Side chains at the interface of a minibinder and an ArsR/SmtB regulator

The target is a bacterial metalloregulator, a transcription factor of the ArsR/SmtB family: MIDQELLQQTVRCLKALSHPTRLGILCLLRDGEKTVCELQERLGCTQSNISQHLSIMRDRNVLTTRKESNQVFYDVKNPELFRVLDVIREVYCDFQAA

The starting design is a minibinder of 85 residues: SKEEVEKDLELMREYAEAIIDVIRKLMAGRYEELQKEVDELENWADDIIADYKGGKISAEEAIELLMKVADELLKVLEKVREAKQ

A model of the two together, with the target as the first chain:
Amino acid sequence: MIDQELLQQTVRCLKALSHPTRLGILCLLRDGEKTVCELQERLGCTQSNISQHLSIMRDRNVLTTRKESNQVFYDVKNPELFRVLDVIREVYCDFQAA
Amino acid sequence: SKEEVEKDLELMREYAEAIIDVIRKLMAGRYEELQKEVDELENWADDIIADYKGGKISAEEAIELLMKVADELLKVLEKVREAKQ
Repeated sequence: MIDQELLQQTVRCLKALSHPTRLGILCLLRDGEKTVCELQERLGCTQSNISQHLSIMRDRNVLTTRKESNQVFYDVKNPELFRVLDVIREVYCDFQAA
Repeated sequence: SKEEVEKDLELMREYAEAIIDVIRKLMAGRYEELQKEVDELENWADDIIADYKGGKISAEEAIELLMKVADELLKVLEKVREAKQ
């Protein structure tokens, strides 16, 4: 039978990733947590734009945050629970590395 | 209960739709044959919902069929990964 909570969270995560910038954020976080400034620099978008996407991804339980010394670090939340996210990240990162 | 099964059906429908949306974003118009596979799977999902609403199949049957659509979509995602290079 369907695990409703896991399926609901998976759907929320998938909807959050239906945007190129948010896929890019997922790819950049492959090797660890990053600050907003690091993500902004790597993606080349405005701070306002990246902050909106990060907020969407956090609210949809794709990302988690950790605060330290006036900085907020973003990382993928529970990546092993969302196997489909791992496949998506691998596919997108391969396209970007080409 | 009937309410629980219909909630499960709606969640499975949303799951299939969400996978389709992400796959299309990842392909970005590339891989014409894989795009056709996604289109056919989307049509299959639409037909399943129409059959349910038309009384041809039960909600439980529709859920099972949508799970198969989702499984096939994940196979397309793997084919997209393999088509790199």

The site is mostly helical and largely hydrophobic. It joins an early stretch of the target, including L7, V11 and L14, to a later one, including V87, I88, V91 and F95. The binder meets it with helix 1, the following loop and helix 3. All structures here are predicted, and every verdict on binding is computed from them rather than measured. Each trial modifies the parent, the best design so far, and is compared with it.

Does V to F at binder position 22 raise, lower or preserve binding? It lowers predicted binding. In the parent, this valine of helix 1 rests against the target's L14 and I88. Phenylalanine is also hydrophobic but much larger, and the variant cannot be placed reliably on the target. The ring may be hard to accommodate among its present neighbours. The starting design remains the parent.

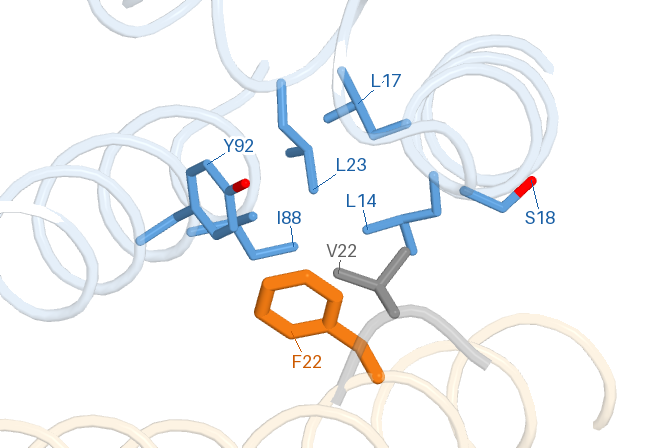
V to F at position 22, with the old side chain in gray, the new one in orange and target residues, including L14 and I88, in blue. Only one of the repeated predictions is pictured each time, with dashes for its possible hydrogen bonds; the text follows the consensus of the predictions, so the two can differ.

What is the verdict on E to M at position 14 with L to M at position 74? Strongly detrimental, by prediction. The binder's E14, in helix 1, forms a salt bridge with the target's K15, while L74 in helix 3 only grazes the target's V84. Methionine cannot supply that charge, which may matter, but no dependable complex emerges and the two effects cannot be separated.

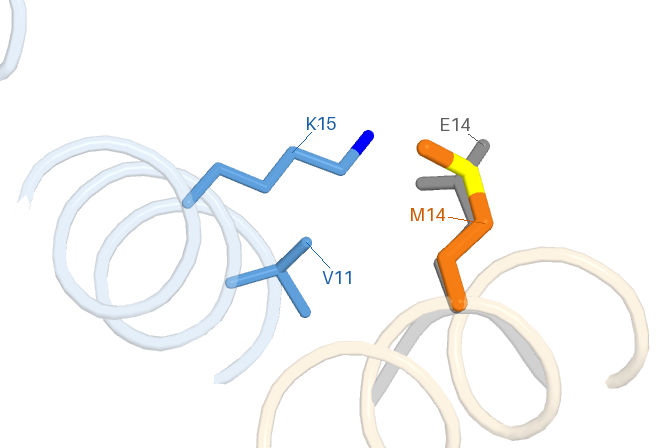
E to M at position 14, overlaid on the parent's pose beside target V11 and K15.

What follows from R to A at position 30 with I to V at position 63? Reduced binding is expected. The binder's loop residue R30 lies against the target's F95, whereas I63 in helix 3 hardly reaches the target's I2. Alanine lacks the long chain that can cover an aromatic ring, a plausible cost, though the variant's placement is too uncertain to confirm it.

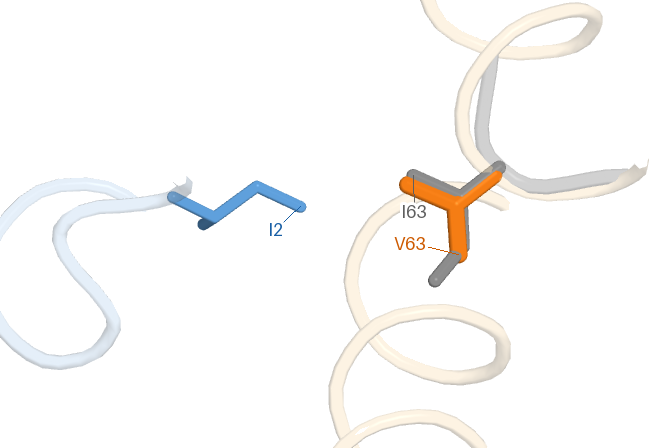
I to V at position 63, overlaid on the parent's pose near target I2.

True or false: L to R at both positions 26 and 77 strengthens binding? False; modelled binding gets far weaker. The binder's L26 nestles among the target's L23, I88, V91 and Y92, and its L77 meets the target's V87. The variant has no convincing docked arrangement, probably because burying charges against such oily surfaces is costly.

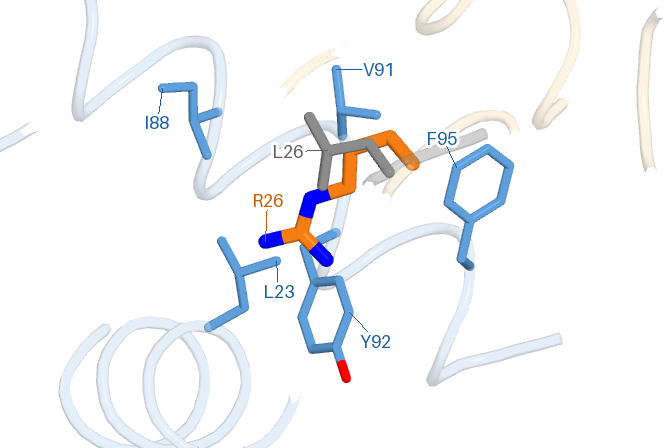
L to R at position 26, overlaid on the parent's pose among target L23, I88, V91 and Y92.

Does binding rise, fall or hold with V to G at position 22 and K to W at position 25? It falls sharply in the prediction, and the pose is unresolved. Glycine removes the side chain that meets the target's L14 and I88, and it tends to loosen helices. Tryptophan puts a bulky ring where lysine lay against the target's S18. Either could be responsible.

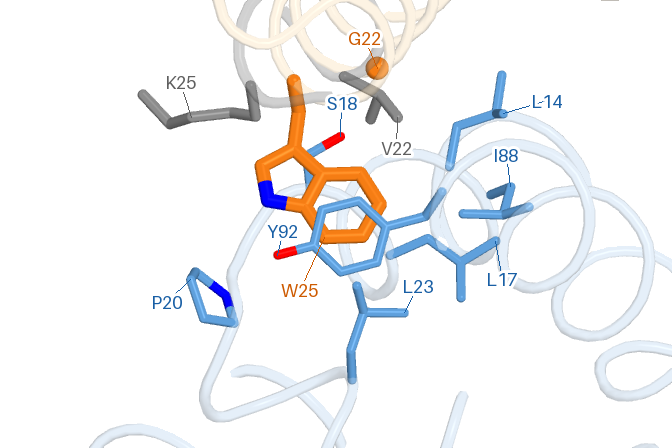
V to G at position 22 and K to W at position 25, with target L14, S18, P20 and I88.

How should we judge V to Y at position 22 with I to V at position 63? As very detrimental to predicted binding. The binder's I63 is marginal to the interface, so suspicion falls on tyrosine, which brings bulk and a hydroxyl toward the target's nonpolar L14 and I88. Without a trustworthy pose, that remains an inference.

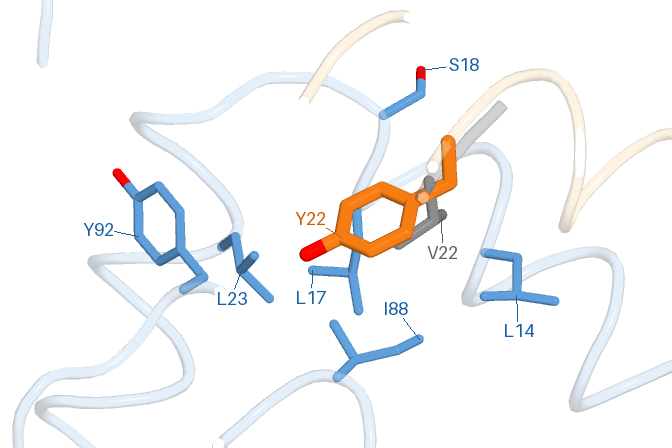
V to Y at position 22, with target L14, L17, S18 and I88.

What is the consequence of V to F at position 22 with K to T at position 25? Enhanced binding is predicted, and this variant becomes the parent. The binder's F22 keeps valine's contacts with the target's L14 and I88, extends to L17 and V84, and makes a backbone hydrogen bond to S18. Where lysine met only the target's S18, threonine also reaches H19, P20 and L23. In helix 3, V80 and K84 gain contact with the target's V91, and K84 with its E90, although the binder's E14 loses its salt bridge.

Recall that phenylalanine alone fared worse. The only difference from that variant is threonine, about one helical turn away, so the shorter neighbour may let the ring settle. We have not seen what threonine does alone.

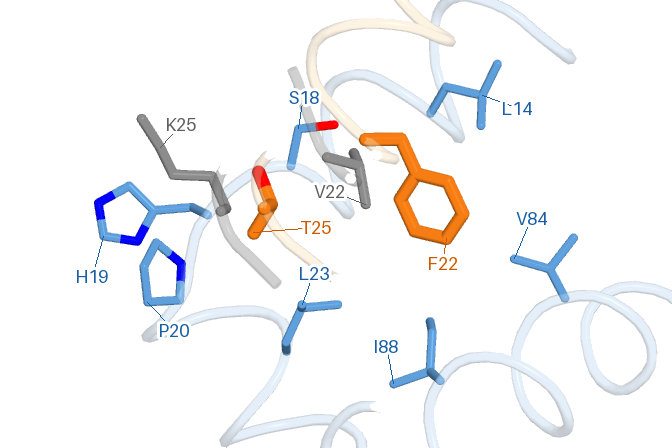
V to F at position 22 and K to T at position 25, with target L14, S18, H19, P20, V84 and I88.

Is it true that A to M at position 18 with F to T at position 22 strengthens binding? No; computed binding is much weaker, with no reliable pose. The binder's small A18 sits against the target's L14, where methionine may crowd the helix. Threonine, meanwhile, is probably too short to span the target's L14, L17, V84 and I88 as the ring does.

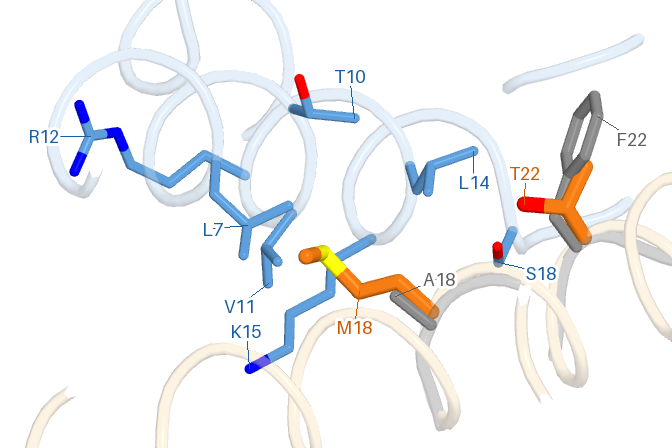
A to M at position 18 and F to T at position 22, overlaid on the parent's pose near target V11, L14 and S18.

Do E to R at position 4 and I to V at position 19 raise, lower or preserve binding? They raise predicted binding, and both are carried forward. Near the start of helix 1, glutamate only brushed the target's Q4. Arginine lies along M1 and Q4 and donates a hydrogen bond to the backbone of the target's I2. Position 19 scarcely meets the target's L14 before or after, and the binder's K84 slips off the target's V91. The contacts point to arginine, though this trial does not isolate it.

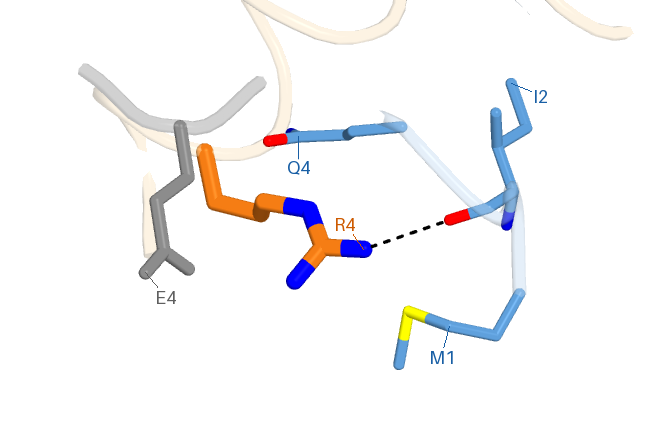
E to R at position 4, with target M1, I2 and Q4.

And the verdict on Y to F at position 15 with R to K at position 81? Highly detrimental in the prediction. Phenylalanine retains tyrosine's contacts with the target's L7, T10, V11 and L14. In helix 3, however, arginine lay across the target's V87 and V91 and formed a salt bridge with E90, while lysine holds no lasting contact. The binder's T25 also loses the target's L23, L26 loses I88, and R30 loses its hydrogen bond to the backbone of V91. Arginine's reach may matter beyond its charge, though the missing hydroxyl could contribute.

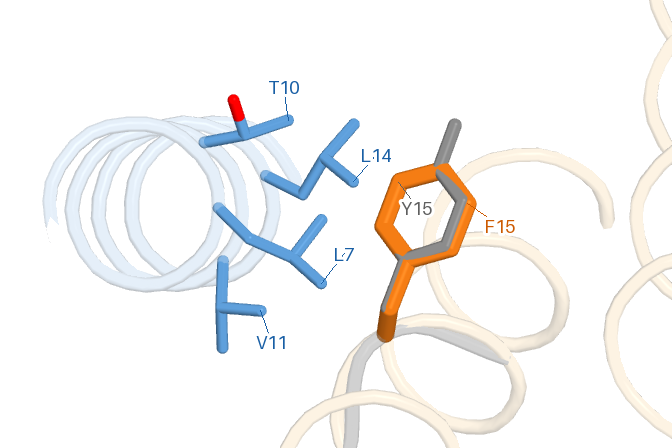
Y to F at position 15, with the parent overlaid on the variant's pose beside target L7, T10, V11 and L14.

What does A to Y at position 18 do to binding? It greatly reduces it, as modelled. Alanine fits against the target's V11 and L14, and with tyrosine no credible complex forms. Here a single substitution is responsible, and the likely reason is too little room between the helices.

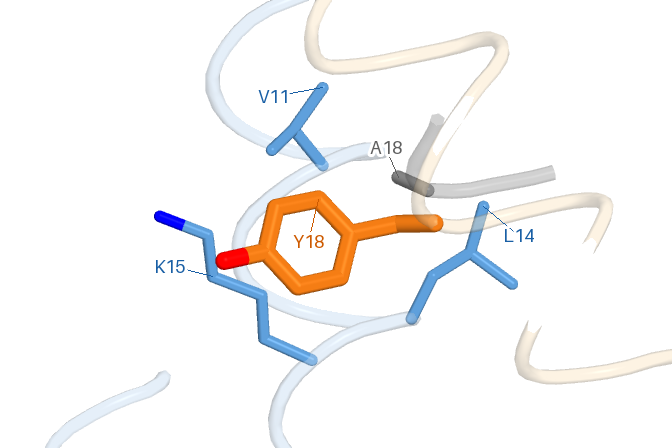
A to Y at position 18, with target V11, L14 and K15.

True or false: K to A at position 84 strengthens binding? True, predicted binding improves, and this becomes the parent. By now the lysine at the end of helix 3 has no stable partner, whereas alanine tucks against the target's V91. A compact methyl group seems to suit this hydrophobic edge better than a flexible, charged chain.

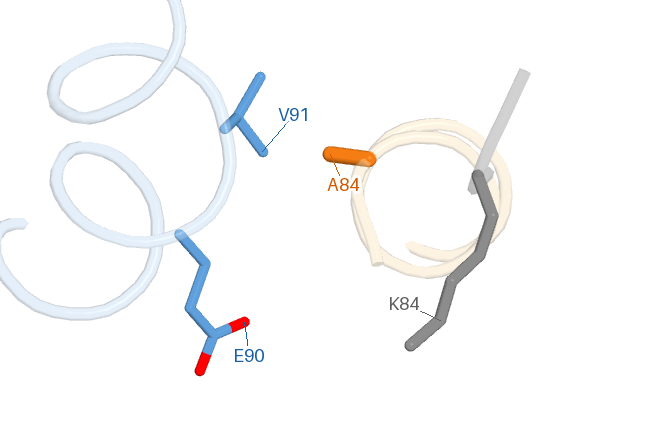
K to A at position 84, with the parent overlaid on the variant's pose beside target E90 and V91.

Does V to L at position 19 move binding up, down or neither? Neither; expected binding is about the same. Leucine makes fuller contact with the target's L14, which valine only skims, but an added contact need not bring a benefit. The parent keeps valine.

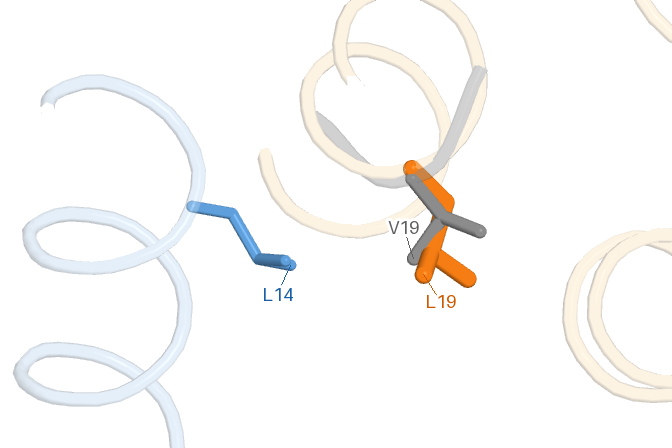
V to L at position 19, with target L14.

What verdict goes to R to T at position 4 with A to L at position 84? Strongly detrimental to computed binding. Threonine gives up the target's M1 and the hydrogen bond to I2, and hardly reaches Q4. Leucine keeps the target's V91 and adds F95, and the binder's F22 picks up the target's L23. Yet the binder's T25 and L26 lose L23 and I88 respectively, and R30 loses its hydrogen bond. A lost anchor at one end or extra bulk at the other could disturb the fit.

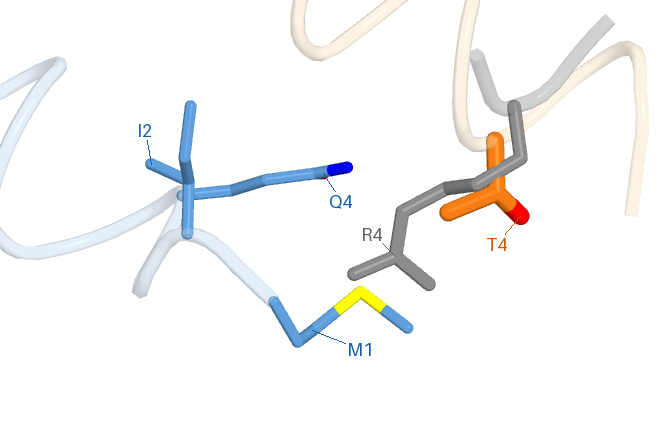
R to T at position 4, with target M1, I2 and Q4.

What comes of R to I at position 30 with A to L at position 84? Much reduced binding is predicted, and the placement is uncertain. The binder's R30 rests on the target's F95 and hydrogen bonds to the backbone of V91, a bond that isoleucine's side chain cannot make. Leucine may also be too large where alanine meets V91, but it has not been tested alone.

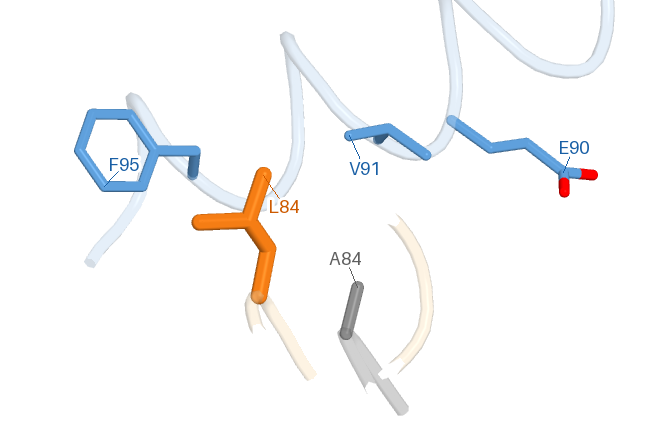
A to L at position 84, with target E90, V91 and F95.

Is it true that L to P at position 11 with R to K at position 30 strengthens binding? No; modelled binding gets weaker. Leucine covers the target's Q4, L7 and Q8, while proline keeps only Q4. Proline may also distort helix 1, which would fit the binder's R4 losing its hold on the target's I2 and Q4. In the loop, lysine maintains none of arginine's contacts with the target's V91 and F95.

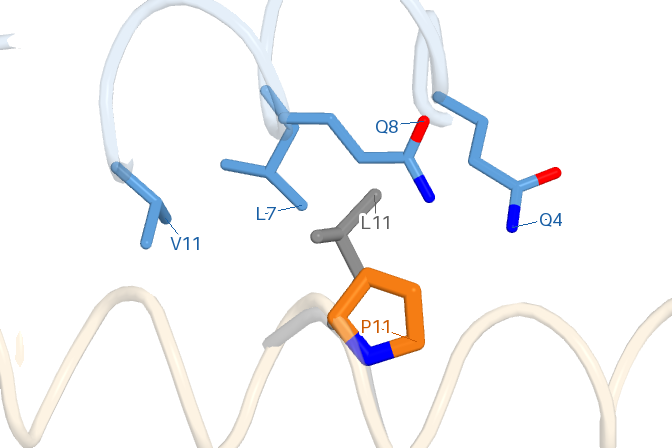
L to P at position 11, with target Q4, L7, Q8 and V11.

Do R to H at position 4 and T to H at position 25 raise, lower or preserve binding? They lower predicted binding greatly, and the binder shifts on the target. Its H4 hydrogen bonds to the backbone of the target's L43, in place of arginine's contacts with M1, I2 and Q4. Its H25 finds no regular partner where threonine met the target's S18, H19 and L23, and F22 loses its backbone hydrogen bond. A rigid ring may fit poorly at either position.

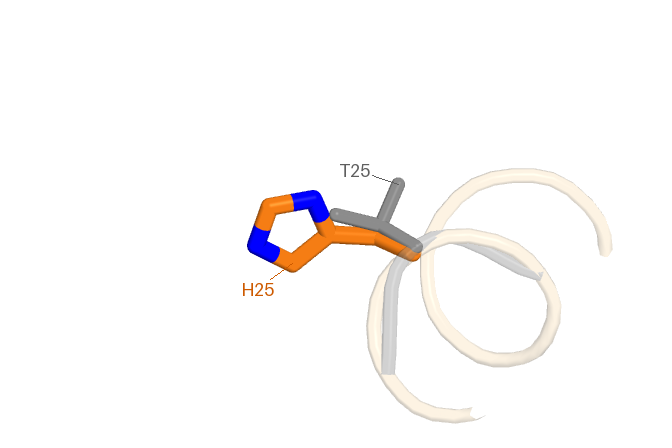
T to H at position 25, with the parent overlaid on the variant's pose and no target residue near enough to draw.

The best design overall carries E to R at position 4, I to V at 19, V to F at 22, K to T at 25 and K to A at 84. Its predicted binding is far better than the start's, and its interface is modelled with confidence.

Its sequence is: SKERVEKDLELMREYAEAVIDFIRTLMAGRYEELQKEVDELENWADDIIADYKGGKISAEEAIELLMKVADELLKVLEKVREAAQ

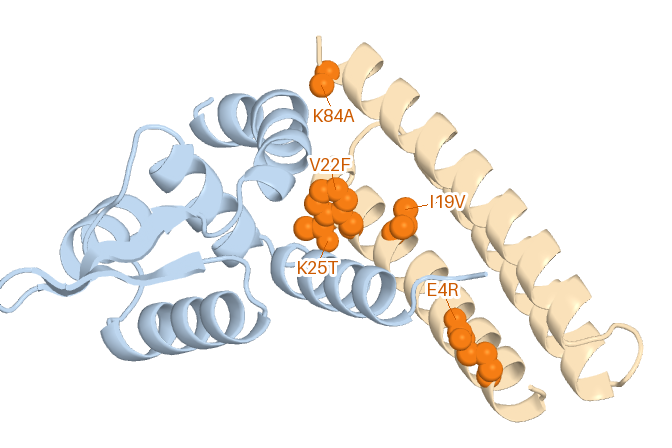
The whole final complex, with the target pale blue, the binder pale orange and side chains that differ from the start as orange spheres.

So what does this target want? The predictions favor a hydrophobic face on binder helix 1, made of L11, Y15, A18, F22 and L26, running from the target's L7 and V11 across L14 to I88 and V91. Size matters along it: position 18 does best small, and phenylalanine at 22 is favored with the short threonine at 25 but not with lysine there. Position 19 accepts valine or leucine about equally.

Around that core, the predictions favor alanine at binder position 84 and arginines that both pack and make polar bonds: R4 with the backbone of the target's I2, R30 with the backbone of V91, and R81 with E90. They disfavor bulk at 18, charge at 26 and 77, proline at 11, glycine or threonine at 22, and shorter replacements for those arginines, even lysine. Apart from tyrosine at 18, these warnings rest on paired substitutions, so the share of each is inferred.